Changing a nanobody's interface with a DUF6924 protein

The starting design is a 122-residue nanobody set against a DUF6924 domain-containing protein from Kitasatospora. All structures here are models, and every effect on binding is a prediction drawn from them, not a measurement.

Target: MVRADFADPAAWRRLCEVMATPTGEGFLPVVVPVDDPAFDGLTVTDLTPRLPPHYSHPLLVVADRSTLADPELPLLAAYLRDPATPTVRVAAAALWSIENNLSIANLDFVDFVRSAGPDGVFRGF

Starting nanobody: QVQLQESGGGSVQAGGSLKLSCAASGRTFVILVFGWFRQAPGQDREFVATIFFSGTALYADSVKGRFTISRDNAKNTGYLQMNSLKPEDTAVYYCAAGFGGRPTLEESYKYWGQGTQVTVSS

In silico complex, binder last:
């Protein structure tokens, strides 16, 4: 999860708190927040070449201005295994559902794109 | 790319207090989970406490009510306040940092400190 907007430190901190909210069983989904000011204002296209050489996760997740300006913290999710697939906005609370369903090959990324609400935000099924 | 620097260990009499600190360097990553583990001589390393970035904390039963874990998110630093110390608390205390998983398990932590000795004399 890459920080791409640095205008609101409190919103970024709130996003990290949401990501660090364990399940009722004390399990925390694995998310790596990257807080590097060099990424301010960068897009998915700008960030993709900067991924570590052995980055194997199918998703790039970006916290941009639209993410941090909205109470639902809608993250920008990009599917790295097929760049022609559209990006989707994902409410921060729903990110776990995407990672879980992709990791077990239960759904394709396009299923989340189709399940987004009228505003383009996926909140779950 | 994250380095953990532990401090605050030492010797104390039973009933005394110590505060351990764990400073994470390398501000590119936000540490979502700080954990403390300890290892007494001849024993396996055991879970002591964990704190999430949200402020939620978990404790081993043996330290509940005596130890308090905290963190300063702005400084990327974790703390362990140890009160009412007992000789059984004598161990090397390890700070650990991670991004998720099951916080009572060592495998959930990617980065580890070198350990700091805590000695509680009767």
């Amino acid at each position: 999860m890459v920080r791409a907007d640095f205008a609101d430190p409190a919103a970024w901190r709130r996003l990290c708190e949401v990501m660090a909210t364990p399940t009722g069983e004390g399990f925390l989904p694995v998310v790596v927040p990257v807080d590097d000011p060099a990424f301010d204002g960068l897009t998915v296209t700008d960030l993709t070449p900067r991924l570590p050489p052995h980055y194997s996760h199918p998703l790039l997740v970006v916290a941009d201005r639209s993410t941090l300006a909205d109470p639902e913290l809608p993250l920008l999710a990009a599917y790295l295994r097929d760049p022609a697939t559209p990006t989707v906005r994902v409410a921060a609370a729903a990110l776990w559902s995407i990672e879980n369903n992709l990791s077990i090959a239960n759904l394709d990324f396009v299923d989340f794109v189709r399940s987004a609400g009228p505003d383009g935000v996926f909140r779950g099924f | 790319q994250v380095q953990l620097q532990e401090s605050g260990g030492g010797s104390v009499q039973a009933g005394g207090s110590l505060k351990l600190s764990c400073a994470a360097s390398g501000r590119t990553f936000v540490i979502l989970v700080f954990g403390w583990f300890r290892q007494a001589p001849g024993q396996d390393r055991e879970f002591v406490a964990t704190i999430f970035f949200s402020g939620t904390a978990l404790y081993a039963d043996s330290v509940k009510g005596r130890f308090t874990i905290s963190r300063d998110n702005a400084k990327n630093t974790g703390y362990l306040q140890m009160n009412s110390l007992k000789p059984e608390d004598t161990a090397v205390y390890y700070c650990a940092a991670g991004f998720g998983g099951r916080p009572t398990l060592e495998e959930s932590y990617k980065y580890w400190g070198q350990g700091t000795q805590v000695t509680v004399s009767s």

Residues are numbered sequentially along each chain, without an antibody numbering scheme. The nanobody covers a target helix and the long loop after it. CDR1 touches both, with nanobody V30 resting on target W12, C16 and P33. CDR2 meets the helix and the start of the loop, while CDR3 follows the loop. Nanobody T28, V30, F99 and G101 form backbone hydrogen bonds with target D35, P33, V31 and L28, respectively.

Each candidate alters the nanobody and is compared with the parent, the best design so far.

What does F53I do in CDR2, where the phenylalanine lies against target R13, C16 and E17? Prediction: the change is strongly unfavorable, and no reliable pose emerges. A flat ring probably covers this helix face better than a short, branched side chain can.

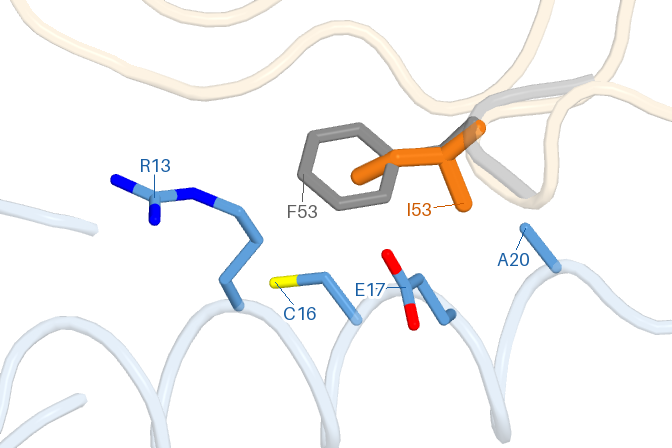
F53I, laid onto the parent's pose, is shown with target R13, C16, E17 and A20, with the old side chain gray, the new one orange and the target blue. Here and below, any dashes link polar atoms that lie close in one sampled model; only those that persist from model to model count as bonds in the text.

Next door, S54 hydrogen-bonds to the backbone of target A20. How does S54A fare? Prediction: it ranks far lower and has no dependable placement. Alanine lacks the hydroxyl, so losing that bond is the likely cost.

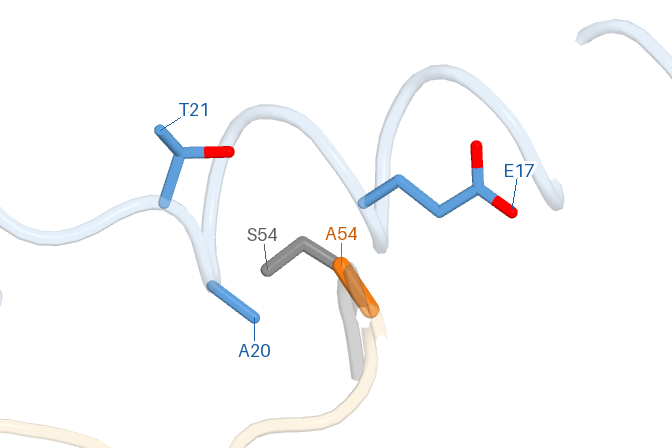
S54A is shown with target E17, A20 and T21.

What follows from F52V, which replaces a CDR2 ring touching target P22 and L28? Prediction: the effect is negative, and the pose is uncertain. Valine may be too short to cover both nonpolar residues.

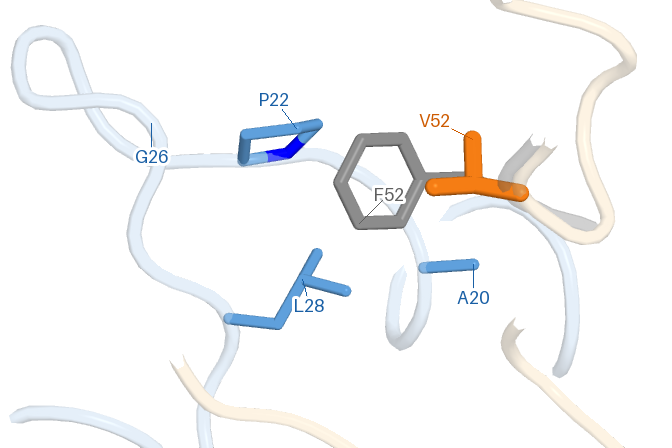
F52V is shown with target A20, P22, G26 and L28.

In CDR1, F29 rests on target V32 and V34. What is the effect of F29W? Prediction: it greatly destabilizes the complex, leaving no trustworthy pose. The fused rings may be too broad for this patch.

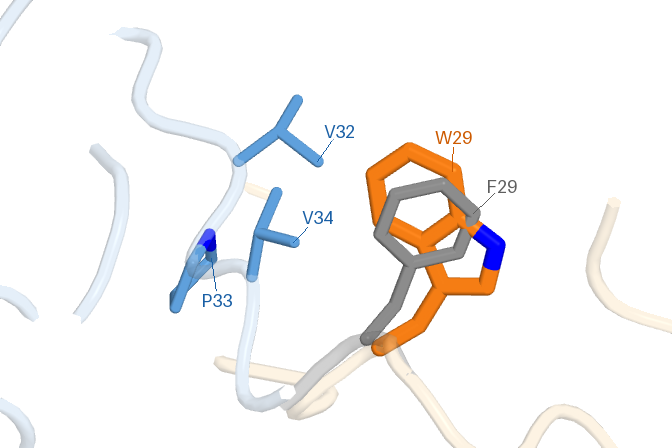
F29W is shown with target V32, P33 and V34.

L58 in CDR2 has no consistent contact with the target. What about L58F? Prediction: the change is favorable, and this candidate becomes the parent. The ring reaches target P22 and G26, probably because proline and glycine offer exposed surfaces that suit a flat aromatic group.

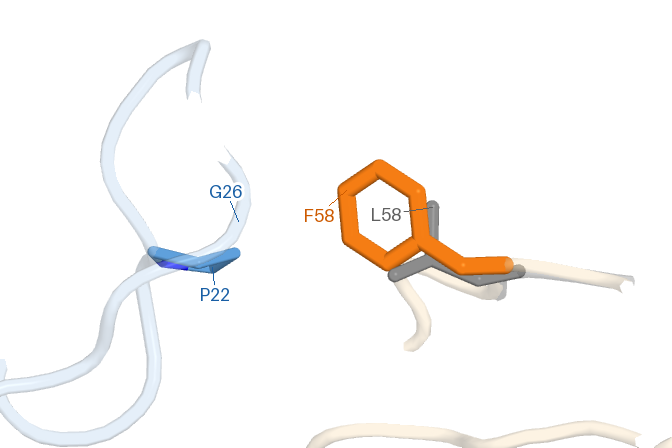
L58F is shown with target P22 and G26.

How does G100H compare, at a CDR3 glycine that just grazes target L28, P29 and V30? Prediction: it is far inferior by the score, with no settled pose. A ring here could crowd the target loop and disturb the backbone bonds on either side.

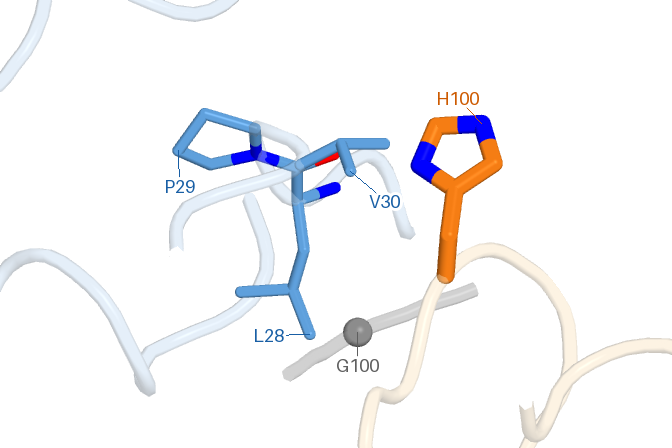
G100H is shown with target L28, P29 and V30.

G101 bonds to target L28 backbone to backbone. What happens with G101Y? Prediction: the effect is strongly negative, and the nanobody cannot be placed with confidence. Tyrosine has the same backbone groups, so its bulk or reduced flexibility is the likelier obstacle.

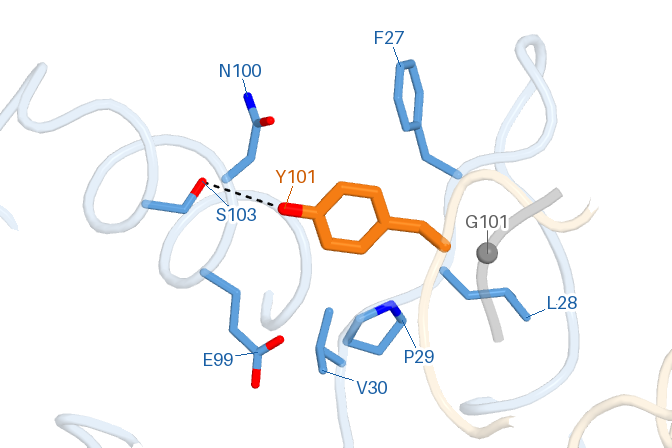
G101Y is shown with target F27, L28, P29, V30, E99, N100 and S103.

What if F58W and G100A come together, replacing the ring on target P22 and G26 and the glycine beside target L28, P29 and V30? Prediction: the pair ranks much lower and yields no reliable pose. Both add bulk, and either or both could be responsible.

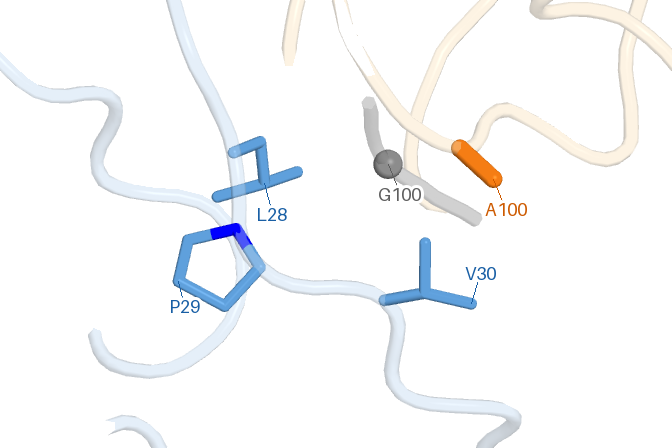
G100A, laid onto the parent's pose, is shown with target L28, P29 and V30.

In the parent, CDR1's L32 sits against target A20 and P33. How does L32W score? Prediction: it is very unfavorable, and the binding position is unresolved. The space between the target's helix and loop is probably too narrow for tryptophan.

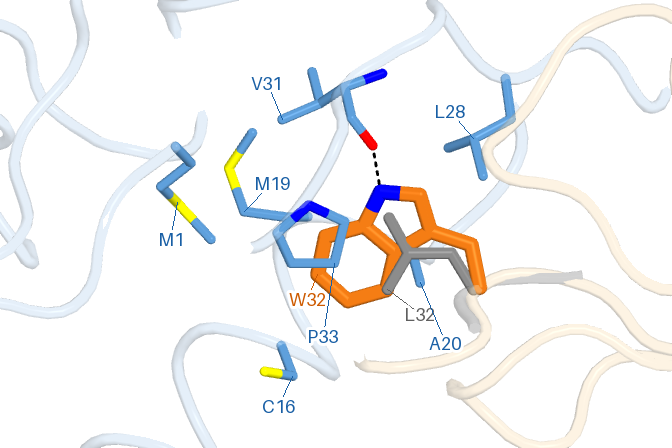
L32W is shown with target M1, C16, M19, A20, L28, V31 and P33.

R102 in CDR3 only brushes target G26 and F27. What does R102Y bring? Prediction: it stabilizes the complex, and the candidate takes over as parent. Tyrosine lies against target F27, whose ring likely suits another aromatic better than a flexible, charged arginine.

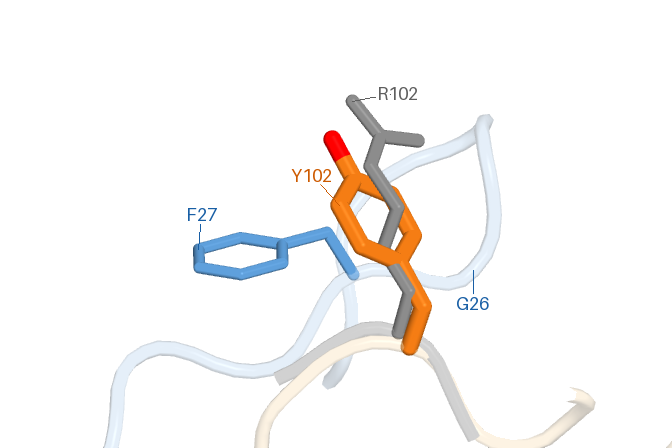
R102Y is shown with target G26 and F27.

And P103I, at the neighboring proline that makes slight contact with target G26? Prediction: the candidate is inferior by the score. Isoleucine gains a backbone hydrogen bond with G26, so the contacts do not explain the drop. Proline's rigidity may help hold CDR3 in shape.

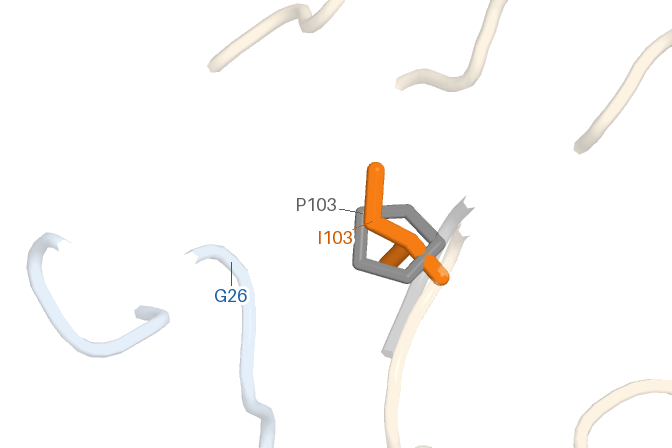
P103I is shown with target G26.

What comes of F29Y, which adds a hydroxyl to the ring on target V32 and V34? Prediction: the effect is about neutral, and the parent stays. Tyrosine touches the same two valines, and its hydroxyl seems to add nothing.

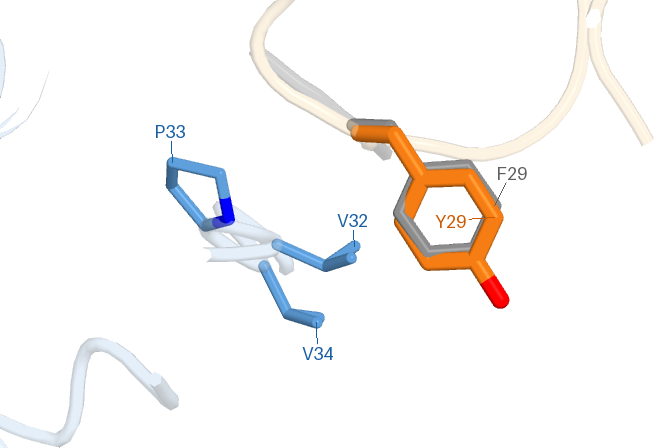
F29Y is shown with target V32, P33 and V34.

F52 now touches target A20 as well as P22 and L28. Where does F52M rank? Prediction: it falls below the parent. Methionine keeps all three contacts, and nanobody Y102 even gains one with target G26, so the contacts alone do not account for the result. Together with F52V, this suggests a preference for a broad, rigid ring.

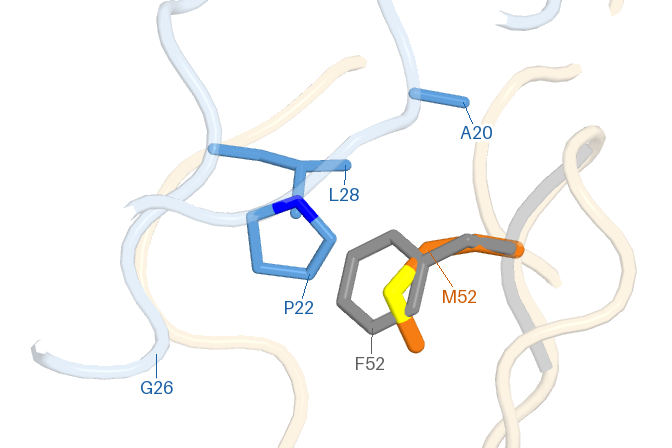
F52M is shown with target A20, P22, G26 and L28.

CDR1's V33 skims target L28, while S54 touches target E17 and bonds to A20. What do V33I and S54D do together? Prediction: the combination is unfavorable. I33 settles against L28, but D54 loses the hydrogen bond and nanobody F52 loses contact with A20. Aspartate cannot ordinarily donate that bond and puts a negative charge beside E17. It is a plausible cause, though the two changes are not separated.

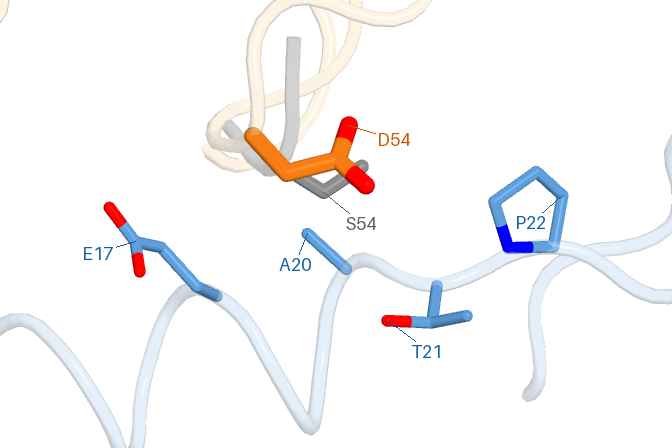
S54D is shown with target E17, A20, T21 and P22.

What does G101K do at the glycine bonded to target L28? Prediction: it severely destabilizes the complex, and no clear pose is found. Lysine and tyrosine differ in chemistry yet fare alike, suggesting that this position needs glycine's small size or backbone freedom.

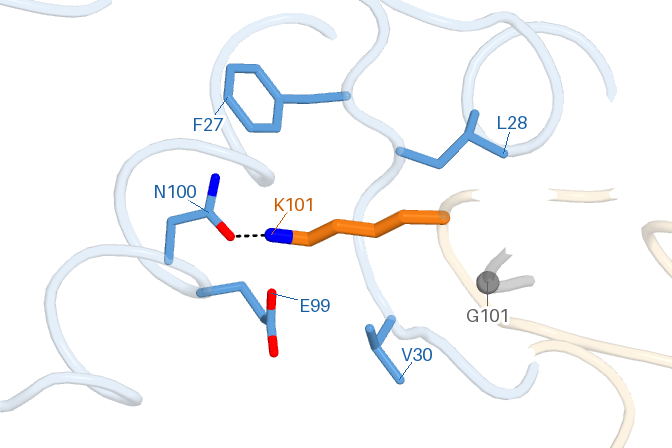
G101K is shown with target F27, L28, V30, E99 and N100.

How does Y102F perform, removing the hydroxyl from the ring on target F27? Prediction: it ranks about level with the parent, which is retained. The F27 contact persists, and nanobody S54 adds a contact with target A20. The ring appears to matter more than the hydroxyl.

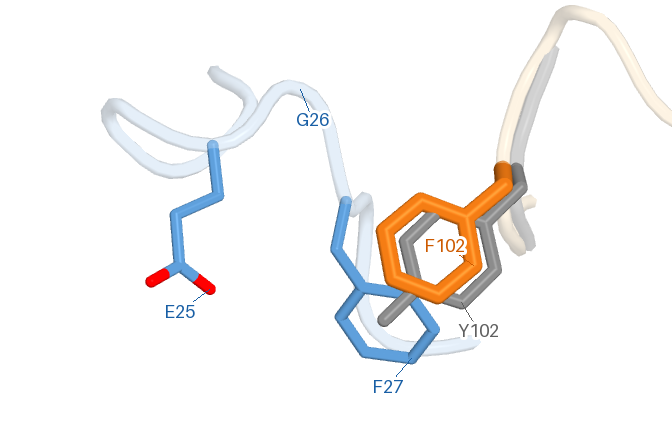
Y102F is shown with target E25, G26 and F27.

What results from pairing F29L, at the ring on target V32 and V34, with A57T, at a CDR2 position with no stable target contact? Prediction: the candidate is superior by the score and becomes the parent. L29 keeps only V34, and T57 still has no regular contact. Nanobody P103 now rests on target G26, while F52 loses target A20. These shifts do not clearly explain the gain, and neither change can be credited alone.

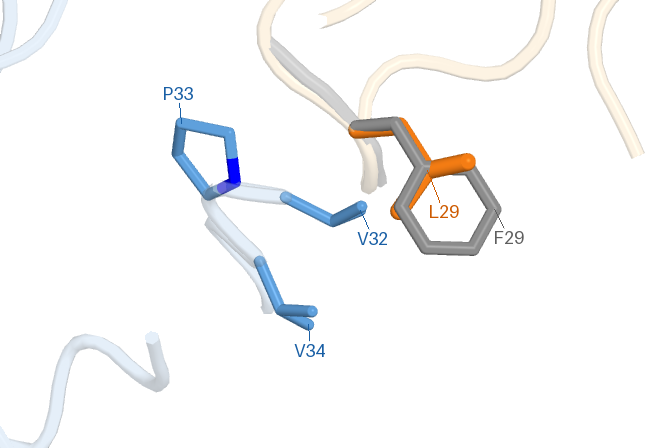
F29L is shown with target V32, P33 and V34.

This candidate is the best overall, carrying F29L, A57T, L58F and R102Y. It is predicted to be far more favorable than the start, with moderate confidence in the modeled interface. In that model, nanobody T56 touches target P22, and F58 touches only target G26.

Final nanobody: QVQLQESGGGSVQAGGSLKLSCAASGRTLVILVFGWFRQAPGQDREFVATIFFSGTTFYADSVKGRFTISRDNAKNTGYLQMNSLKPEDTAVYYCAAGFGGYPTLEESYKYWGQGTQVTVSS

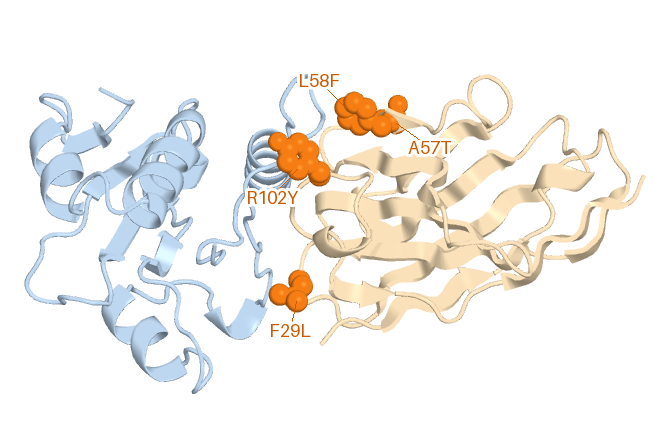
The whole final complex is shown with the target pale blue, the nanobody pale orange and the side chains that differ from the start as orange spheres.

For this target, the predictions favor a binder that follows the loop closely and covers nearby surfaces with well-fitted nonpolar side chains. The backbone bonds from nanobody T28, V30, F99 and G101 are present in both the starting and final models, although the first three positions go untested. In CDR2, the favored residues are phenylalanine at 52 for target P22 and L28, at 53 for the helix face and at 58 near target G26, plus serine at 54 to bond with target A20. In CDR3, they are glycine at 100 and 101, tyrosine or phenylalanine at 102 against target F27, and proline at 103. In CDR1, leucine suits 32, while 29 accepts phenylalanine, tyrosine or, alongside T57, leucine.

The predictions argue against tryptophan at 29 or 32, large side chains at 100 or 101, trading the rings at 52 or 53 for nonaromatic groups, and removing the hydroxyl at 54.